Engineer: The target is odorant-binding protein 43 from Bradysia.

Target sequence: MKHCLVVLCWIAAVLADEWTVKHSSDLKLARSKCATTLNVPDDAFSNYQQRIFSDSDPLAKAYIGCVFKELGVFGDNGFYVDRVVSQFVTEPADAARLEKCSEKIDTDTSDDIWAFRAFRCFTKVNEPEFYMQLDMTD

Starting nanobody, numbered sequentially along the chain: EVQLVESGGGLVQPGGSLRLSCVGSGRTSSITGTGWYRQAPGQEPEFLARIYSNGLIVYADSVKGRFTISRDLAKSTVYLQMDYLKPEDTAVYYCNAYIRGSTERAWGQGTQVTVSS

This is the structural model for those sequences.
């Protein structure tokens, strides 16, 4: 019993650390969970699902931050940059840009601001493809 | 718990070649990608290349065609072959590694490369 309990705890800890590339079903769950957690009004949520975000909307920033956390690419101390690259790269050349976008800059005064700025940076060139990849992978 | 040590730096003439090594120790199975950066005095660090555990290789445009990243998994070593070196390649070269489940990277101590006639 004690040996099995210790091994199970170690295996559970290893499994909890394992991250895998996310698909459309994961994104759908993350969107729904974040909308509920943040009390996003239905009309704002409809806009967010259509990729309509205002740069001056703190709720949009909080929503994107929440979604990135639910997808496991953003944590307590910033991005898991290896996960960002694995999740969003479409060409090898994109990886350097994705790494640069993930770095904290002086205007990132909160996690929400950081996450949203990075989101805009990630999608600057490949915005339709970025969302299409997630939407098209189930 | 992952340690990285660079080696292979030194003085080389313009047009010459060097091969840098980044040797990992400790929990090297947790490394998800190893890359190279350089920093010249008074400048920001510049990304050069990275090899991810899934085999994806990335180069910065500034070194594409001159630098080649590779690895030897049995030795837990990542290499940077630098060919046709120029004086502007003079810098301290660092390797780093992304670690599974961490937002922090492991860094080496750096190795000096000087390209001078």
């Amino acid at each position: 019993m004690k040996h099995c309990l210790v091994v199970l705890c170690w295996i559970a800890a290893v499994l909890a650390d394992e991250w895998t590339v996310k698909h459309s079903s994961d994104l759908k769950l993350a969107r729904s969970k974040c909308a509920t957690t943040l009390n996003v009004p239905d009309d704002a949520f409809s806009n967010y699902q259509q990729r309509i975000f205002s740069d001056s909307d703190p709720l949009a920033k909080a929503y994107i931050g929440c979604v990135f956390k639910e997808l496991g690419v953003f944590g307590d101390n910033g991005f898991y940059v290896d996960r960002v690259v694995s999740q969003f790269v479409t060409e090898p050349a994109d990886a350097a840009r994705l790494e640069k976008c993930s770095e904290k800059i002086d205007t990132d005064t909160s996690d929400d601001i950081w996450a949203f700025r990075a989101f805009r940076c990630f999608t600057k060139v490949n915005e339709p493809e970025f969302y299409m990849q997630l939407d098209m992978t189930d | 718990e992952v340690q990285l040590v660079e080696s292979g730096g030194g003085l080389v003439q313009p047009g010459g070649s060097l091969r840098l090594s980044c040797v990992g120790s400790g929990r090297t199975s947790s490394i998800t990608g190893t890359g190279w950066y350089r920093q010249a005095p008074g400048q920001e660090p510049e990304f050069l290349a990275r090899i991810y555990s899934n085999g994806l290789i990335v180069y910065a445009d500034s070194v594409k065609g001159r630098f080649t990243i590779s690895r030897d998994l049995a030795k837990s070593t990542v290499y940077l072959q630098m060919d046709y070196l120029k004086p502007e390649d003079t810098a301290v070269y660092y390797c780093n590694a992304y670690i599974r489940g961490s937002t922090e990277r492991a860094w080496g101590q750096g190795t000096q490369v000087t390209v001078s006639s």

Analyst: Every structure and binding outcome here is computed, and nothing has been measured.

Engineer: What happens with I99N? The nanobody's Ile99, in CDR3, only grazes the target's Asp82.

Analyst: Predicted binding is greatly reduced, with no reliable bound arrangement. So faint a contact hardly explains that; perhaps the hydrophobic isoleucine supports the loop itself.

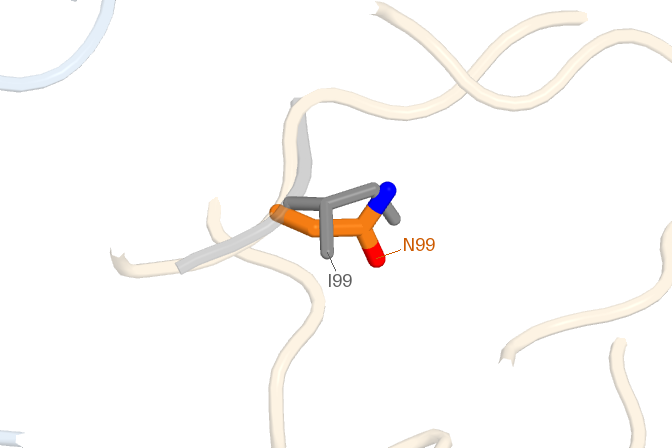
The I99N site, with no target residue near enough to draw; close-ups show old side chains in gray, new ones in orange and target residues in blue. Here and below, any dashes link polar atoms that lie close in one sampled model; the text counts only contacts that most of the models share.

Engineer: And T103N? Thr103, in CDR3, rests against the target loop at Asn77, Gly78, Phe79 and Tyr80.

Analyst: This variant is a better predicted binder and becomes the current lead. Asn103 still packs against Tyr80 and hydrogen-bonds to the backbone of Gly78, which its longer amide side chain probably reaches more easily. Elsewhere, the binder's Val58 gains contact with the target's Ala96, while the binder's Tyr37 loses its hydrogen bond to the target's Glu99.

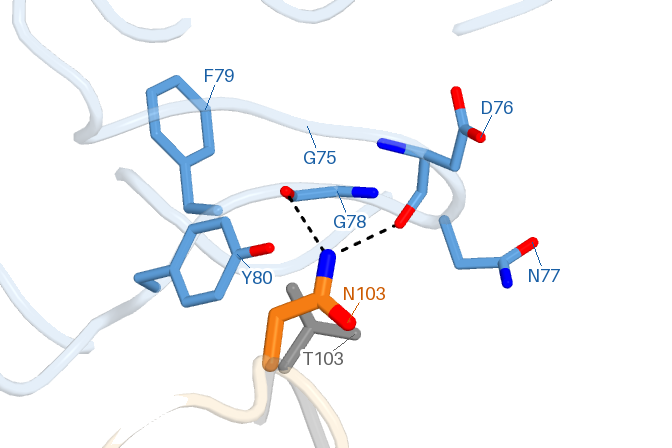
T103N beside target residues Gly75 to Tyr80.

Engineer: Suppose N103T reverses that, alongside R105D in CDR3, where Arg105 forms a salt bridge with the target's Glu103?

Analyst: The pair is predicted to bind far more weakly, and no convincing complex emerges. Giving up the Gly78 bond may cost something, and aspartate could repel Glu103, but the effects can't be separated.

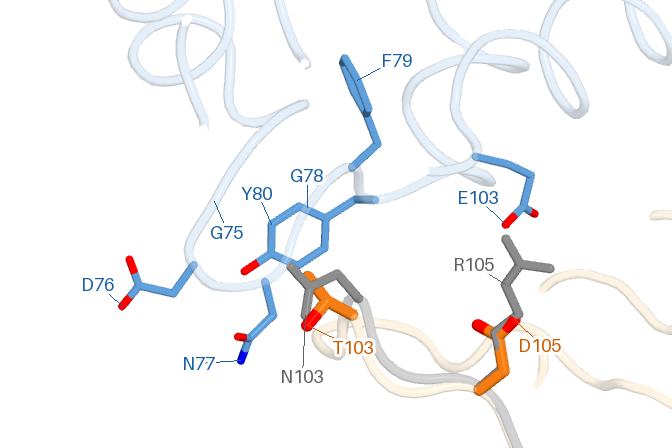
N103T and R105D laid onto the current lead's pose, near target residues Gly75 to Tyr80 and Glu103.

Engineer: What about T32K? Thr32, in CDR1, packs against the target's Asp82 and hydrogen-bonds to it.

Analyst: It is predicted to diminish binding sharply, leaving the docking uncertain. Lysine complements the acid's charge, but is probably too long to replace a short hydroxyl side chain at close quarters.

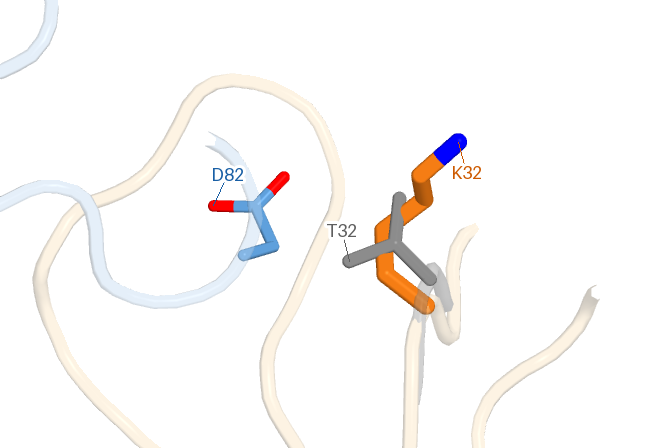
T32K next to the target's Asp82.

Engineer: Take R50Y with N103L. Arg50, in CDR2, makes a salt bridge to the target's Glu99, and Asn103 holds the Gly78 backbone.

Analyst: That is a much poorer predicted binder, with no dependable placement. Tyrosine lacks the positive charge, and leucine's side chain cannot hydrogen-bond, so either could be responsible.

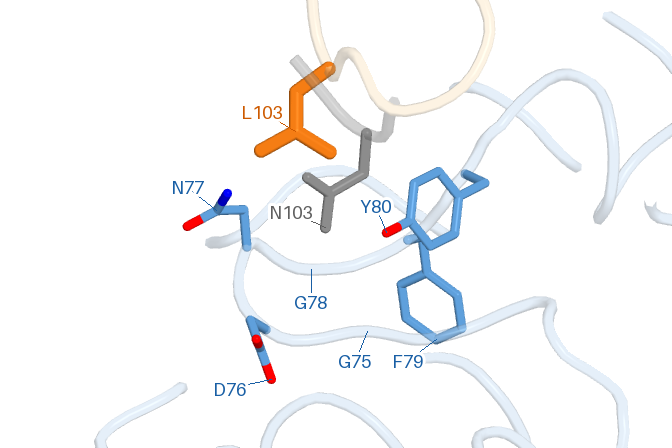
N103L beside target residues Gly75 to Tyr80.

Engineer: How about Y98Q with N103Y? Asn103 meets the target's Gly78 and Tyr80. Tyr98, also in CDR3, lies against the target's Val81, Asp82 and Glu99, hydrogen-bonding to the last.

Analyst: Predicted binding is again heavily reduced, without a trustworthy complex. Glutamine gives up a broad aromatic surface, while tyrosine may crowd the target loop. Neither can be singled out.

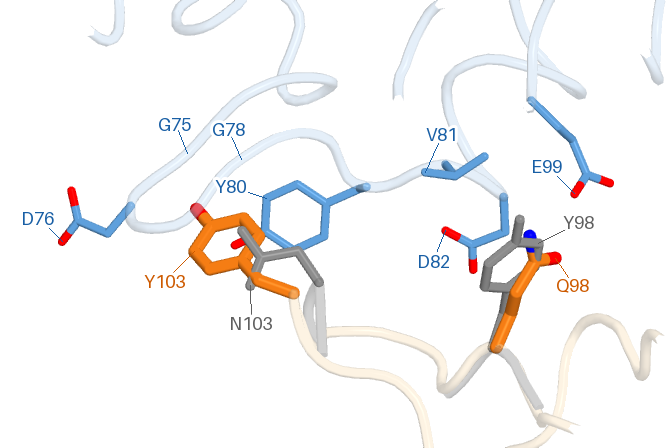
Y98Q and N103Y laid onto the current lead's pose, near target residues including Gly78, Tyr80, Val81, Asp82 and Glu99.

Engineer: And E104M? Glu104, in CDR3, just brushes the target's Asn77.

Analyst: Predicted binding is essentially unchanged, so the current lead stays. Methionine sits more fully against Asn77, but hydrophobic contact with a polar loop residue apparently adds little.

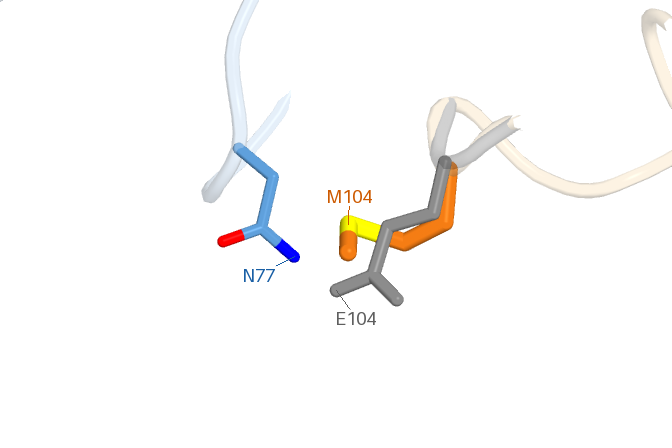
E104M next to the target's Asn77.

Engineer: What if N103T comes with R105G? The old residues bond to the target's Gly78 and Glu103, respectively.

Analyst: The variant is predicted to bind much more weakly and finds no clear position on the target. Glycine cannot repel Glu103, so repulsion isn't needed for such a drop. Losing both polar contacts together, or loosening CDR3, might account for it.

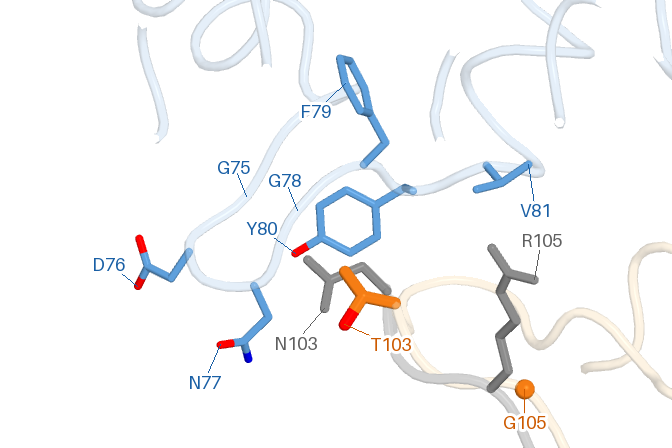
N103T and R105G with target residues Gly75 to Val81.

Engineer: Now Y98R alone, replacing the ring that touches the target's Val81, Asp82 and Glu99?

Analyst: It is a far poorer predicted binder, with no credible docking. Despite the two nearby acids, positive charge seems no substitute for tyrosine's flat ring and hydroxyl, consistent with the variant carrying glutamine here.

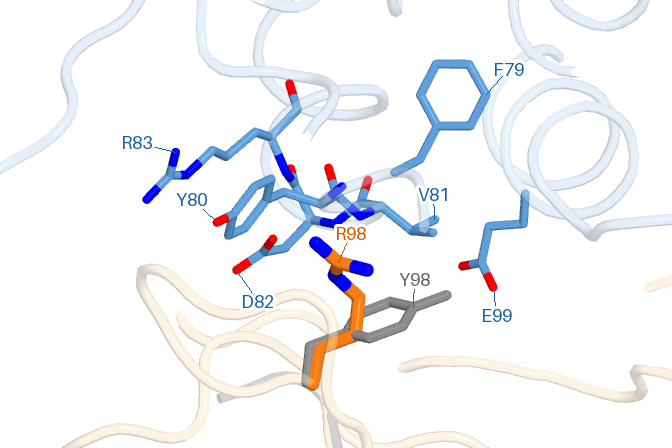
Y98R laid onto the current lead's pose, near target residues Phe79 to Arg83 and Glu99.

Engineer: Consider Y52W with R105A. Tyr52, in CDR2, contacts the target's Val85 and hydrogen-bonds to its Glu99; Arg105 pairs with its Glu103.

Analyst: Together they are predicted to boost binding, and both enter the current lead. Trp52 spreads across Asp82, Val85 and Glu99 without the old hydrogen bond, while Ala105 makes no lasting contact. The binder's Tyr37 regains its bond to Glu99, and its Val58 slips from the target's Ala95. The larger ring plausibly helps, though it isn't isolated. The Glu103 salt bridge appears dispensable here, with Asn103 present.

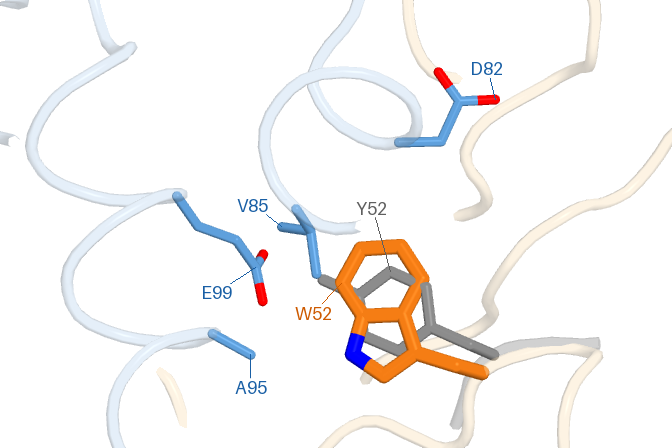
Y52W among the target's Asp82, Val85, Ala95 and Glu99.

Engineer: Next is V58M with R100K. Val58, in CDR2, now skims the target's Pro92, Ala95 and Ala96; Arg100, in CDR3, is marginally in touch with its Asp82.

Analyst: Predicted binding is severely reduced, and the complex becomes uncertain. Methionine may be too long beside that helix, although lysine could contribute despite preserving the charge.

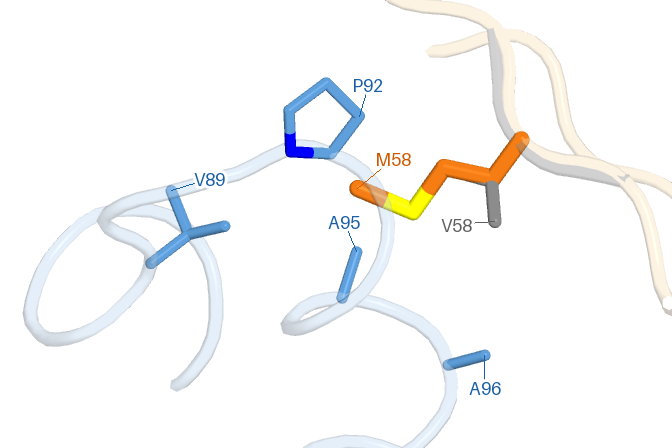
V58M laid onto the current lead's pose, facing the target's Val89, Pro92, Ala95 and Ala96.

Engineer: And L56F with R100T? Leu56, in CDR2, leans on the target's Pro92, and Arg100 grazes its Asp82.

Analyst: This is a poorer predicted binder. Phe56 keeps the Pro92 contact, Thr100 lightly touches the target's Asp17 and Asp82, and Trp52 gains its Ala95. Those contacts don't explain the decline.

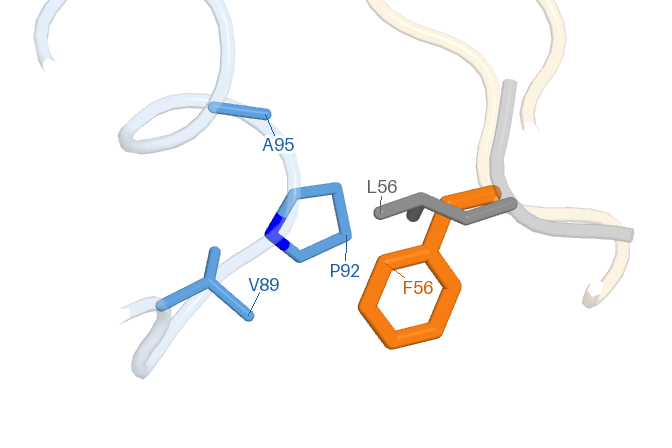
L56F near the target's Val89, Pro92 and Ala95.

Engineer: What does L56F do by itself, at that same Pro92 contact?

Analyst: It too is predicted to bind more weakly. Phe56 again meets Pro92, and Trp52 reaches Ala95. Phenylalanine is therefore enough to cause a decline, perhaps because a rigid ring fits less comfortably than leucine.

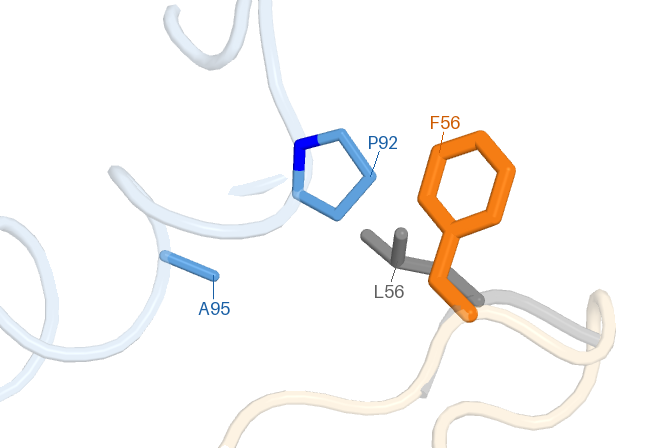
L56F beside the target's Pro92 and Ala95.

Engineer: How about S53G? Ser53, in CDR2, has no persistent contact with the target.

Analyst: Predicted binding stays about level, and the replacement isn't kept. Glycine makes no contact either, suggesting the hydroxyl matters little.

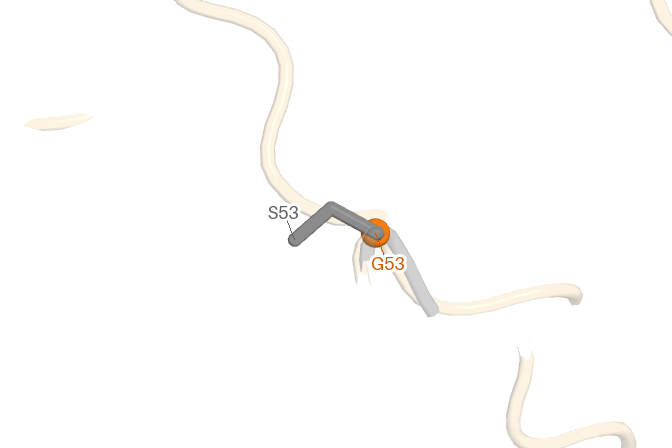
The S53G site, with no target residue near enough to draw.

Engineer: And S53G combined with V58G? Ser53 stays clear of the target, while Val58 skims its Pro92, Ala95 and Ala96.

Analyst: Predicted binding is improved, and this becomes the current lead. Gly53 remains out of contact, Gly58 just brushes Ala96, and the binder's framework Phe47 now packs against the target's Glu99. Since S53G alone made little difference, V58G probably drives the gain, possibly with help from Gly53. Removing bulk may let the surfaces settle closer.

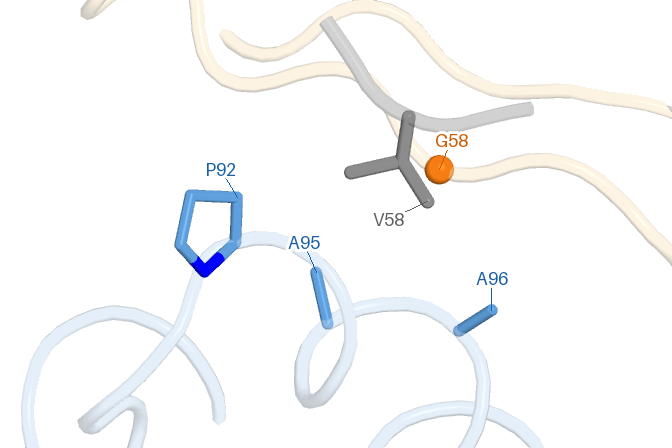
V58G facing the target's Pro92, Ala95 and Ala96.

Engineer: What about I57V with S102P? Ile57, in CDR2, lightly touches the target's Pro92, as Ser102, in CDR3, does its Tyr80.

Analyst: The pair is predicted to diminish binding greatly, with no reliable complex. Proline could distort the backbone just before Asn103, but the valine's role can't be excluded.

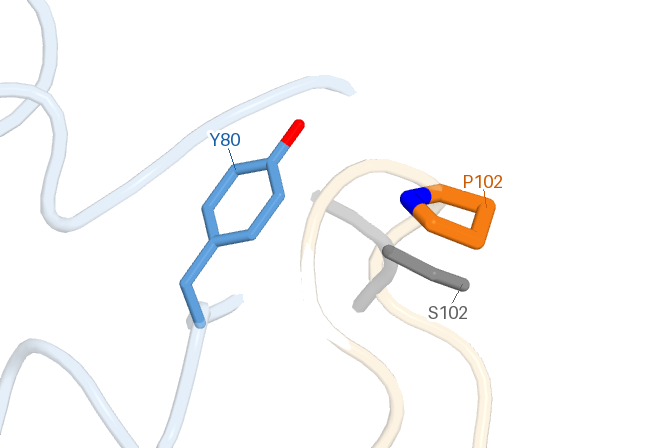
S102P laid onto the current lead's pose, beside the target's Tyr80.

Engineer: Which design comes out best overall?

Analyst: The one carrying Y52W, S53G, V58G, T103N and R105A. It is a far better predicted binder than the start, though its modelled interface is only moderately certain.

Final sequence: EVQLVESGGGLVQPGGSLRLSCVGSGRTSSITGTGWYRQAPGQEPEFLARIWGNGLIGYADSVKGRFTISRDLAKSTVYLQMDYLKPEDTAVYYCNAYIRGSNEAAWGQGTQVTVSS

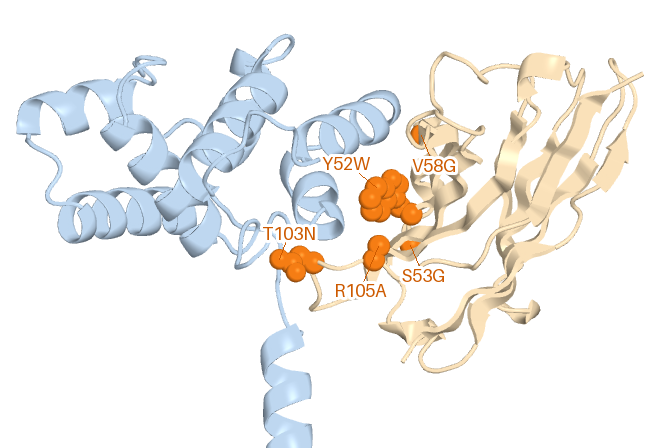
The final complex, with the target pale blue, the binder pale orange and side chains that differ from the start as orange spheres.

Engineer: So what does this target want from a binder?

Analyst: The predictions favor surrounding the target's Glu99 with a salt bridge from Arg50, hydrogen bonds from Tyr37 and Tyr98, and packing from Phe47. They also favor aromatic cover for the target's Val81, Asp82 and Val85, supplied by Trp52 and Tyr98, with the short, polar Thr32 bonding to Asp82.

At the target's loop, they favor a compact amide, Asn103, which in the final model bonds to the Asp76 and Gly78 backbones and rests against Asn77 and Tyr80. The binder's Leu56 suits the target's Val89 and Pro92, and binder position 58 appears best kept tiny.

On the binder, they argue against lysine at 32, arginine at 98, asparagine at 99 and phenylalanine at 56. Methionine at 58, proline at 102 and hydrophobic bulk at 103 are suspect too, though they appear only alongside other replacements.